User: My target is a bacterial PTS EIIA type-2 domain-containing protein, and my binder is a 69-residue minibinder.

Target: MAINISELLNPACIELDLSAKKKPDILRELSSVLARCGDVGNQDKLYKELLKREKMTSTGIGSGIAIPHCLSSQVKEMHVAFGRKLEGAKFDAVDNQPVSLFFLLAGPEGAHSRHLQILSRLARYLHDPAFCQELHTASSPEEVIAAFRRKESE

Starting binder: SPNLSPEERFEAEKRLKRAPLLMRKKALEILTVDFEANGQYGDPTMLRVVLDWRDWTIQFGRNFRAKFG

In silico complex, binder last:
Amino acid sequence: MAINISELLNPACIELDLSAKKKPDILRELSSVLARCGDVGNQDKLYKELLKREKMTSTGIGSGIAIPHCLSSQVKEMHVAFGRKLEGAKFDAVDNQPVSLFFLLAGPEGAHSRHLQILSRLARYLHDPAFCQELHTASSPEEVIAAFRRKESE
Amino acid sequence: SPNLSPEERFEAEKRLKRAPLLMRKKALEILTVDFEANGQYGDPTMLRVVLDWRDWTIQFGRNFRAKFG
Repeated sequence: MAINISELLNPACIELDLSAKKKPDILRELSSVLARCGDVGNQDKLYKELLKREKMTSTGIGSGIAIPHCLSSQVKEMHVAFGRKLEGAKFDAVDNQPVSLFFLLAGPEGAHSRHLQILSRLARYLHDPAFCQELHTASSPEEVIAAFRRKESE
Repeated sequence: SPNLSPEERFEAEKRLKRAPLLMRKKALEILTVDFEANGQYGDPTMLRVVLDWRDWTIQFGRNFRAKFG
């Protein structure tokens, strides 16, 4: 069964103007963005689980992109949140460049295979510079979702 | 940019050319860390994800060397 990331995105979990400046604060803000559309239990616990995973190895994959993620007891089903900070922020990216595009993937404990498949698919799309440019220039959450739908129709 | 010195242009161009390979390698590292933490449940789908990504990264590295040499 194909996994369409456009089906995991909700306009409520898209923030085009992240306000946080430092890495821990960005992860906390992304947790709050996810809570807008997800049935998240304890947000602080989700945030701490994100920090724990991020400390294992940075998820700043370069070229302005990060894919913070975790499995959490506070999440009942798979959710994706998108955050954008056009001015960029330090996020320990592999290329030491600022990150402007943040994708948070959270899933329930035990959903290891589906979580990894979705993460891999998302990361694959983000290797396409034209797709990333659409995300940088999107004017609304609906445009972000439309960009994913177009990518998935290829 | 027209305002960069020749050395600054060279470094910027070098960084741009290597960025896709670096990004693939980092994503592979991330997927591998997640697989090693959870993949011992015997799920062949997780292993296939990692191996497909590894093959994609290796093939890109070979094509890059053949092209820019």

What is the site like?

Reply: Every structure and binding outcome here is computed, not measured. The site joins the target's loop around T57 to I61 with helical surface from H112 to H127. Target residues I61, I67 and L116 offer hydrophobic packing, while R53 and H69 offer polar partners. The binder's first helix spans both regions, and its second lies along the helical surface.

User: Binder loop residue D43 hydrogen-bonds to target S113. Is D43S enhancing, neutral or detrimental?

Reply: Neutral, by prediction, so the start remains the incumbent, our best design so far. Serine makes no lasting target contact, and packing shifts elsewhere. The hydrogen bond seems dispensable.

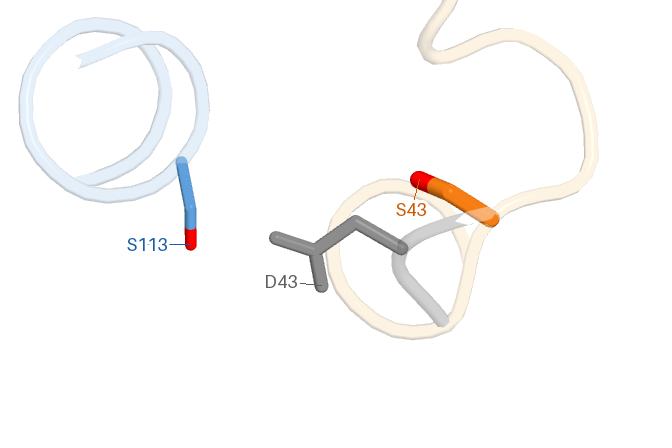
D43S beside target S113, with the old side chain gray, the new one orange and target residues blue. Here and below, any dashes link polar atoms that lie close in one sampled model; the description keeps to bonds found in a majority of the models.

User: In the binder, first-helix I30 packs against target T59 and I67, and second-helix W56 against R124 and H127. Would you expect I30E with W56E to destabilise the complex?

Reply: Yes, likely severely. The variant cannot be placed reliably on the target. Replacing hydrophobic packing with carboxylates is probably costly, though neither mutation can be blamed alone.

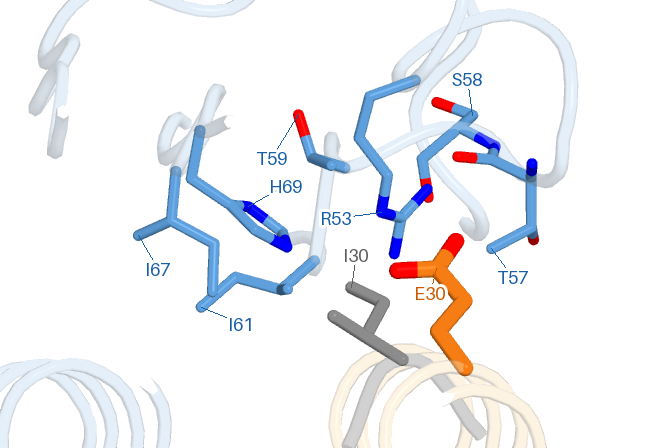
I30E laid onto the earlier design's pose, near target T59, I61 and I67.

User: First-helix A27 grazes target I61 and H127, while second-helix V49 rests on L116 and Q117. What is the impact of A27V with V49E?

Reply: Negligible, most likely, and neither is kept. V27 packs against target I61 and A123, while E49 retains its partners and hydrogen-bonds to S120. Binder L31 loses its packing with S120, so gains and losses may cancel.

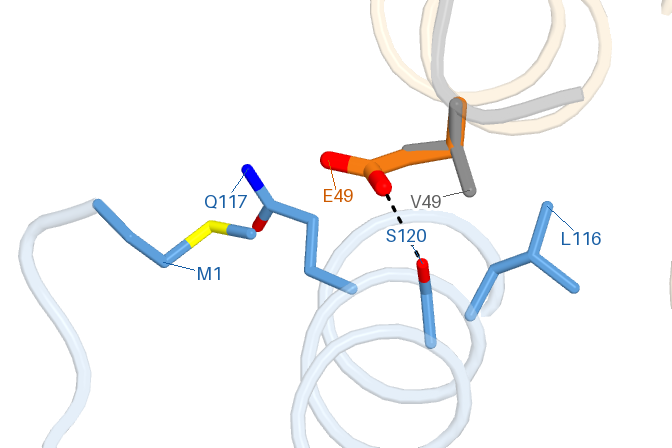
V49E beside target L116, Q117 and S120.

User: First-helix D34 forms a salt bridge with target R53, hydrogen-bonds to H69 and touches L116. Would D34L, with I30Y at the contact with T59 and I67, leave binding unaffected?

Reply: No, predicted binding drops sharply, with no dependable bound arrangement. Leucine cannot supply aspartate's polar interactions, and tyrosine may be too bulky. Either could account for the loss.

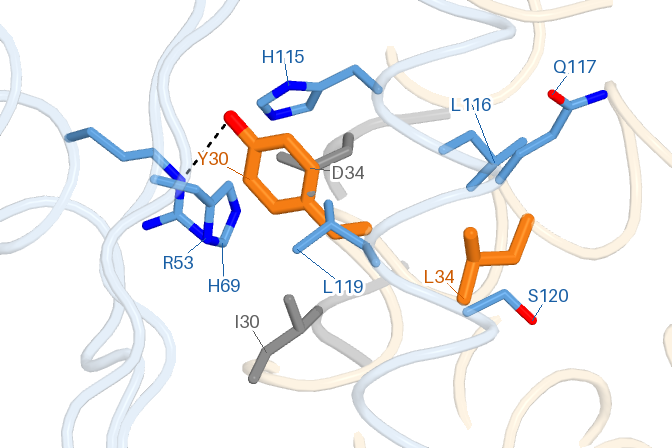
I30Y and D34L with target R53, H69 and L116.

User: First-helix M23 packs against target I61, L126 and H127, and its neighbour R24 meets H127 through packing and a backbone hydrogen bond. Does M23S with R24N bind more tightly than the incumbent?

Reply: No, modelled binding is far weaker. S23 hydrogen-bonds to target H127 and the I61 backbone but loses packing against I61 and L126. N24 keeps only the backbone bond. The added hydrogen bonds apparently cannot repay the lost packing.

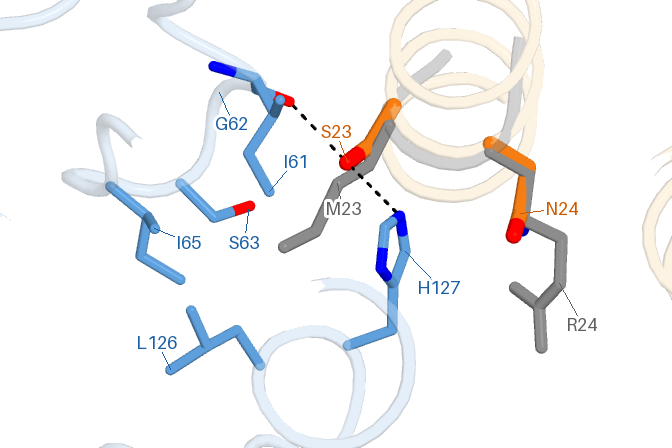
M23S and R24N near target I61, L126 and H127.

User: First-helix V33 lies against target M56 and T57. How would you classify V33L?

Reply: As neutral for predicted affinity. Leucine keeps M56 and loses T57, so extra hydrophobic bulk seems to offer little here.

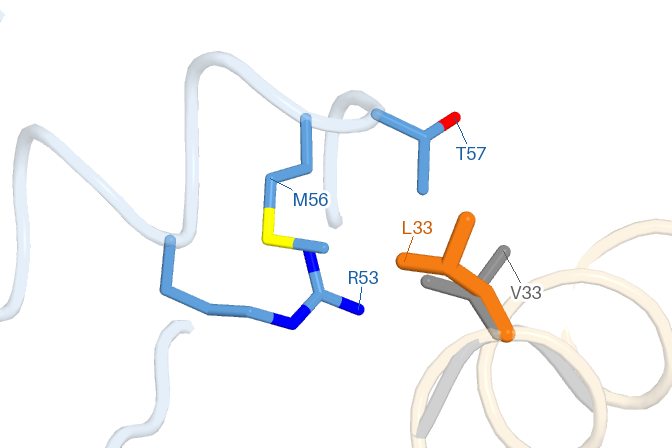
V33L beside target R53, M56 and T57.

User: First-helix K26 hydrogen-bonds to target T57 and the S58 backbone, and packs against I61 and V94. Binder F35, further along, brushes L116. Would K26R with F35D destabilise the complex?

Reply: Yes, a large loss is expected, and no trustworthy pose emerges. Arginine's broader head may not fit where lysine does, or aspartate may weaken the helix and its packing. The pair leaves this unresolved.

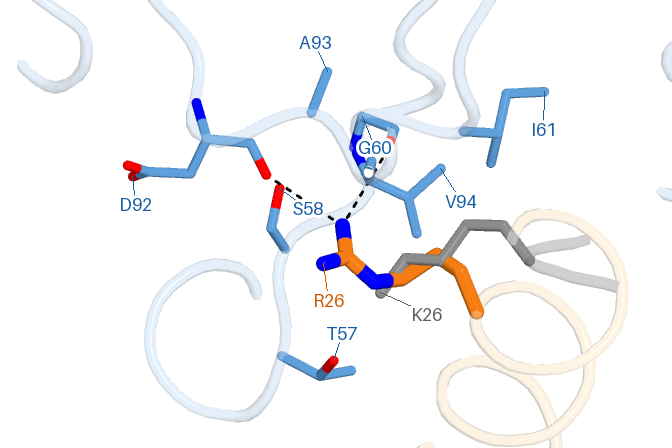
K26R among target T57, S58, I61 and V94.

User: Binder R24 contacts target H127, and A27 only skims I61 and H127. How would you describe the impact of R24L with A27V?

Reply: Positive, most likely, and this variant becomes the incumbent. L24 packs against target H127, and V27 against I61 and A123. The backbone hydrogen bond to H127 now comes from binder P20, while binder W53 loses its H127 contact. Better hydrophobic filling is a plausible reason. A27V gives no gain alongside V49E, however, and neither mutation appears alone, so credit stays with the pair.

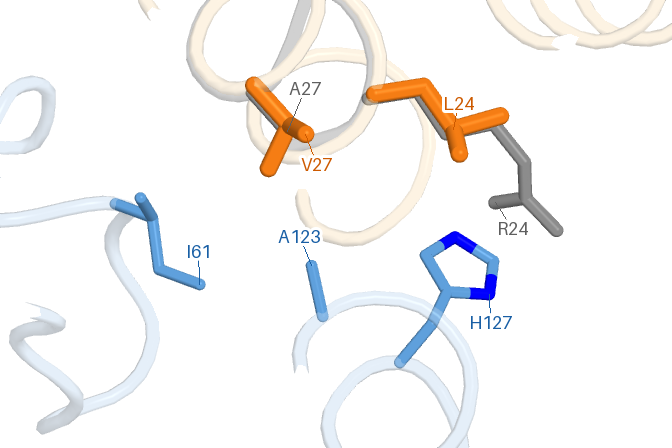
R24L and A27V with target I61, A123 and H127.

User: Binder V33 touches target M56 and T57, and first-helix N38 packs against and hydrogen-bonds to H112. Is it true that V33K with N38S would leave binding unaffected?

Reply: No, predicted binding rises, and both mutations join the incumbent. K33 retains packing with T57, and S38 with H112, without the hydrogen bond. Packing also lapses between binder P20 and target H127, and between binder D34 and target L116. These contacts do not explain the gain.

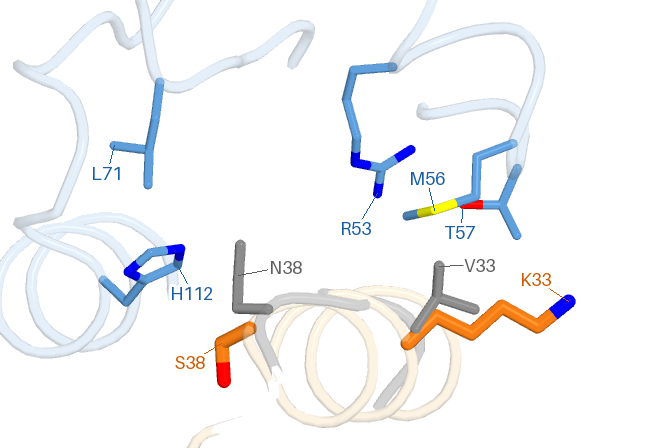
V33K and N38S near target M56, T57 and H112.

User: In the incumbent's loop, Q40 lightly touches target H112, and D43 now only grazes S113. Does Q40K with D43N bind more tightly?

Reply: No, computed binding is essentially unchanged. K40 packs against H112, while N43 stays at the margin of S113. These loop positions appear tolerant of a shift in charge.

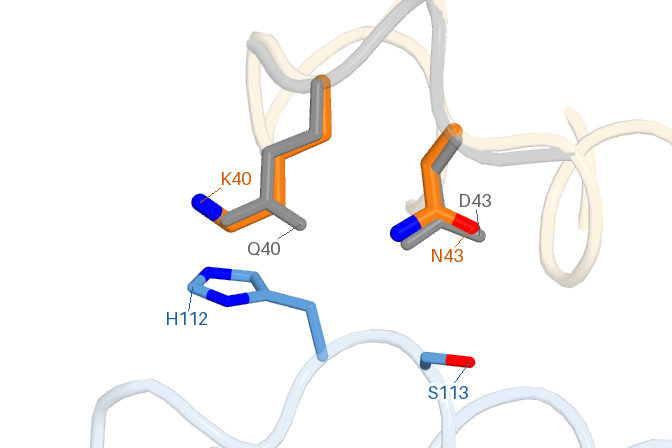
Q40K and D43N beside target H112 and S113.

User: Second-helix T45 sits against target Q117. Is T45R enhancing, neutral or detrimental?

Reply: The prediction is neutral. Arginine makes only glancing contact with S113 and Q117, suggesting that close packing here matters little.

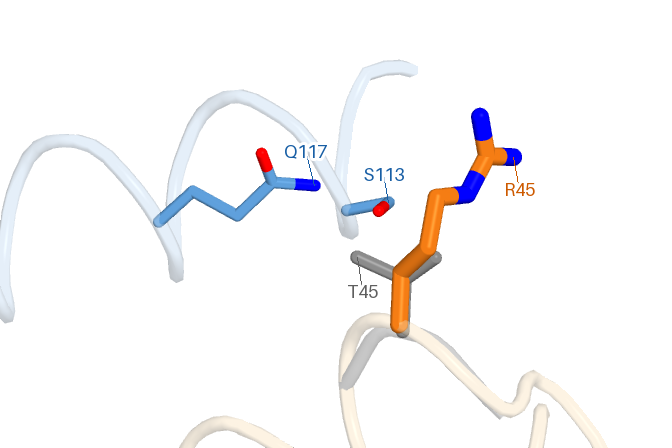
T45R with target S113 and Q117.

User: First-helix P20 makes a backbone hydrogen bond to target H127. Would you expect P20Q to destabilise the complex?

Reply: No, the complex is likely stabilised, and P20Q is carried forward. Glutamine keeps that bond, adds one to the H127 backbone, and packs against H127 and P129. Binder L16 also reaches P129. The gain may come from this extended interface, since glutamine's amide can donate hydrogen bonds that proline cannot. Removing proline may also relax the helix.

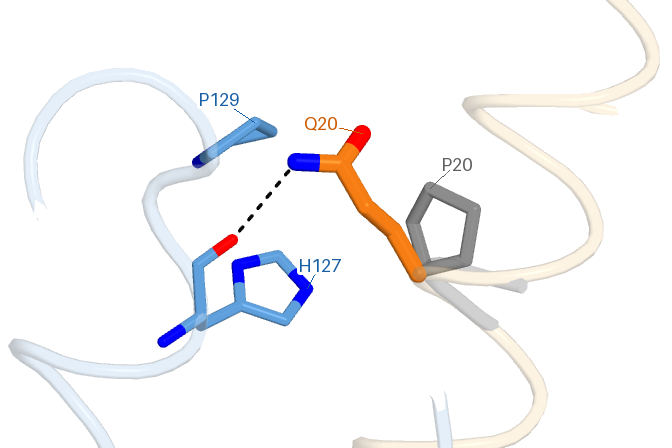
P20Q beside target H127 and P129.

User: Second-helix F60 rests against target H127 in the incumbent. What impact does F60A have on binding?

Reply: Probably a negligible one. Alanine has no persistent target contact, so the ring seems to contribute little.

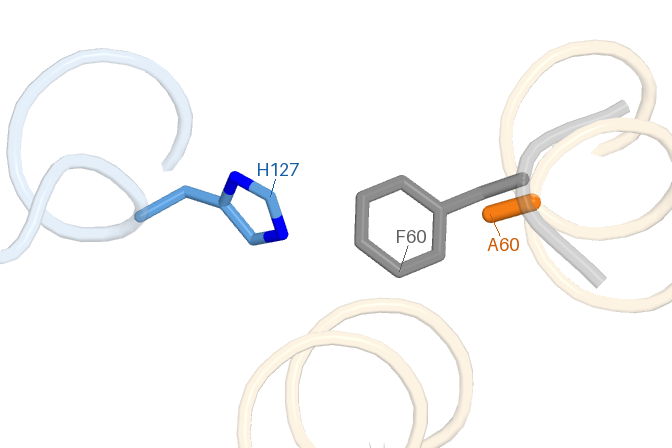
F60A near target H127.

User: Binder D43 skims target S113, and second-helix V50 scarcely reaches L116. Would D43T with V50F leave binding unaffected?

Reply: No, a steep drop is predicted. Neither new residue holds a target contact. Binder Q20 loses packing with H127 and P129, and L24 trades its H127 packing for a backbone hydrogen bond, although binder D34 and F35 gain contact with L116. Since position 43 tolerates other mutations, bulky F50 may be shifting the helices, but its effect is not isolated.

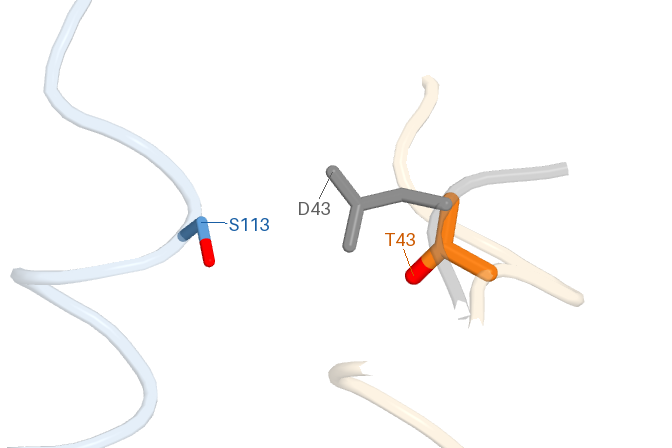
D43T beside target S113.

User: Binder D34 pairs with target R53 and H69, while F35 has slight contact with L116. Does D34E with F35P bind more tightly than the incumbent?

Reply: No, it is predicted to bind far more weakly, and its placement is uncertain. Proline probably disrupts the first helix, and glutamate, despite keeping the charge, may be too long for aspartate's partners.

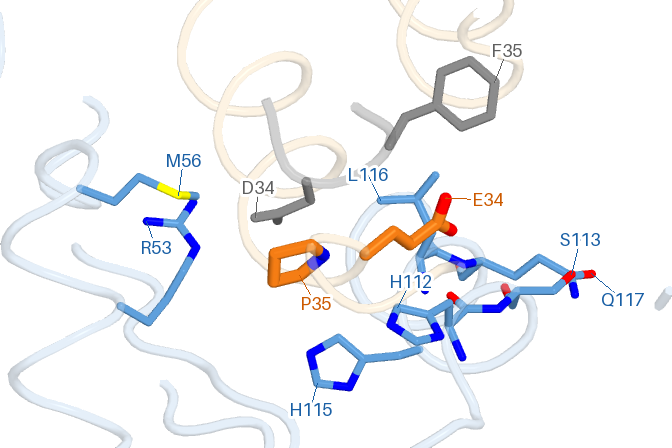
D34E and F35P laid onto the earlier design's pose, near target R53 and L116.

User: Returning to binder F60 and its packing against target H127, how would you classify F60Y?

Reply: Neutral for expected affinity. Tyrosine preserves the contact, and its hydroxyl apparently adds nothing useful.

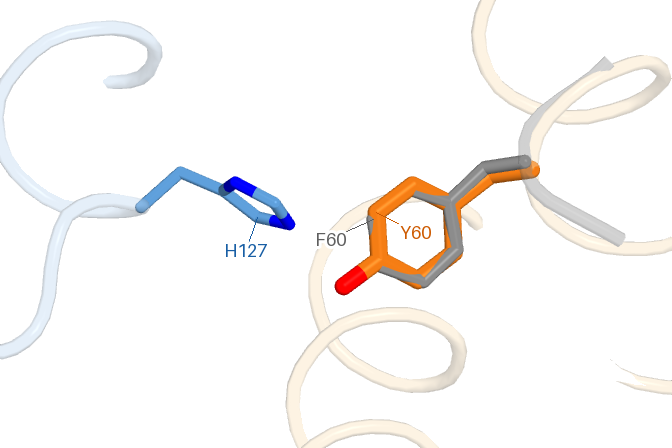
F60Y beside target H127.

User: First-helix L22 lies against target loop residues V94 and D95. Would L22K destabilise the complex?

Reply: No, stability likely stays the same. Lysine packs against both, with no salt bridge to D95. Its long aliphatic stem may stand in for leucine.

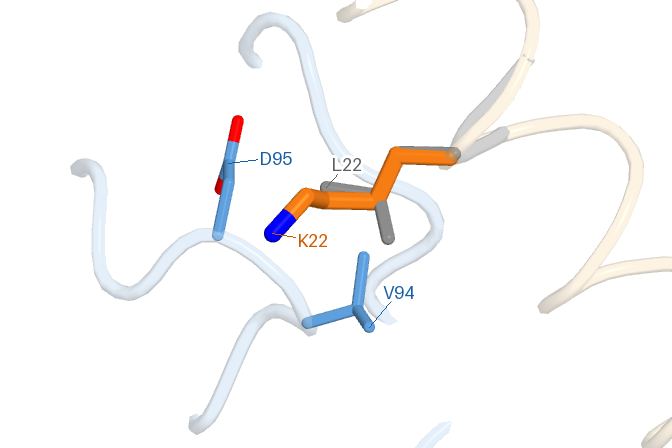
L22K with target V94 and D95.

User: Binder V49 contacts target L116 and Q117. How would you describe the impact of V49T?

Reply: Most likely negligible. Threonine keeps L116 and gives up Q117. Its branched shape resembles valine's, which may be enough here.

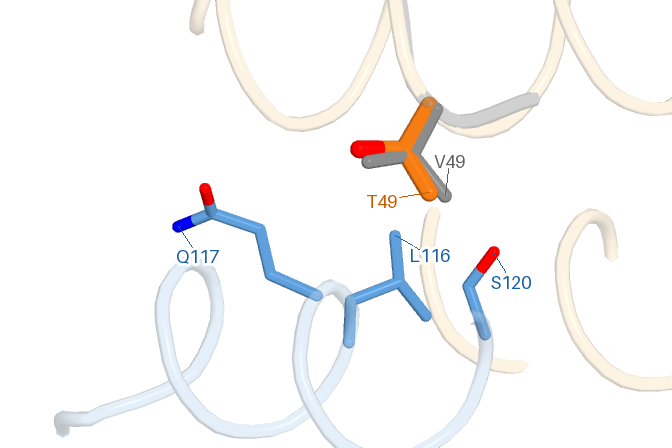
V49T near target L116, Q117 and S120.

User: Is it true that F60D, replacing the binder's ring against target H127 with a charge, would leave binding unaffected?

Reply: Yes, predicted binding is essentially unaffected. Aspartate makes no stable target contact. With alanine and tyrosine also tolerated, position 60 looks peripheral.

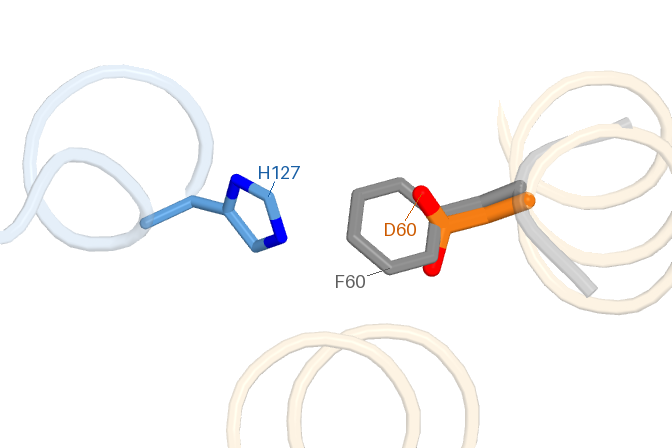
F60D near target H127.

User: Which design is best overall?

Reply: The incumbent carrying P20Q, R24L, A27V, V33K and N38S. Its predicted binding is far better than the start's, and its interface is modelled with confidence.

Final binder: SPNLSPEERFEAEKRLKRAQLLMLKKVLEILTKDFEASGQYGDPTMLRVVLDWRDWTIQFGRNFRAKFG

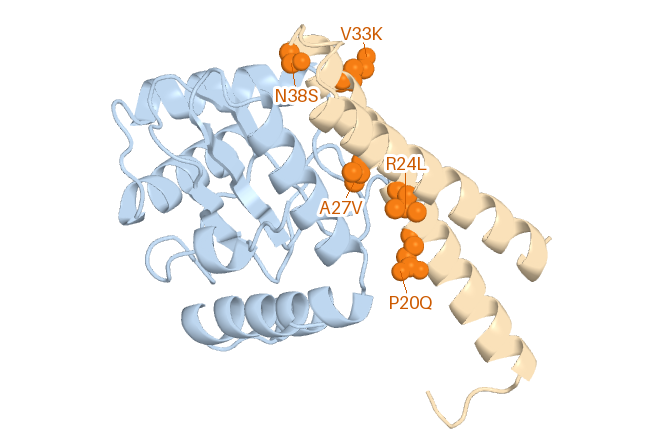
The final complex, with the target pale blue, the binder pale orange and side chains that differ from the start as orange spheres.

User: What does this target want from a binder?

Reply: The predictions favor a hydrophobic face on the first helix. Binder M23, L24 and V27 cover target I61, A123 and H127, while I30 meets T59 and L31 meets L116, L119 and S120. On the second helix, M46 and V49 cover target L116, and the aromatic W53 and W56 lie against R124.

They also favor well-placed polar groups around that face: lysine at binder position 26 for the target's S58 backbone, aspartate at 34 for R53 and H69, and glutamine at 20 for H127 and P129. Only Q20's benefit is isolated. Binder K33 and S38 are favored as a pair, for unclear reasons.

Binder positions 22, 40, 45, 49 and 60 appear tolerant of the mutations tried. The predictions argue against making positions 23, 30 or 56 polar, altering K26 or D34, putting aspartate or proline at 35, and adding bulk at 30 or 50. Each of those cautions rests on a double mutation, so the individual costs remain uncertain.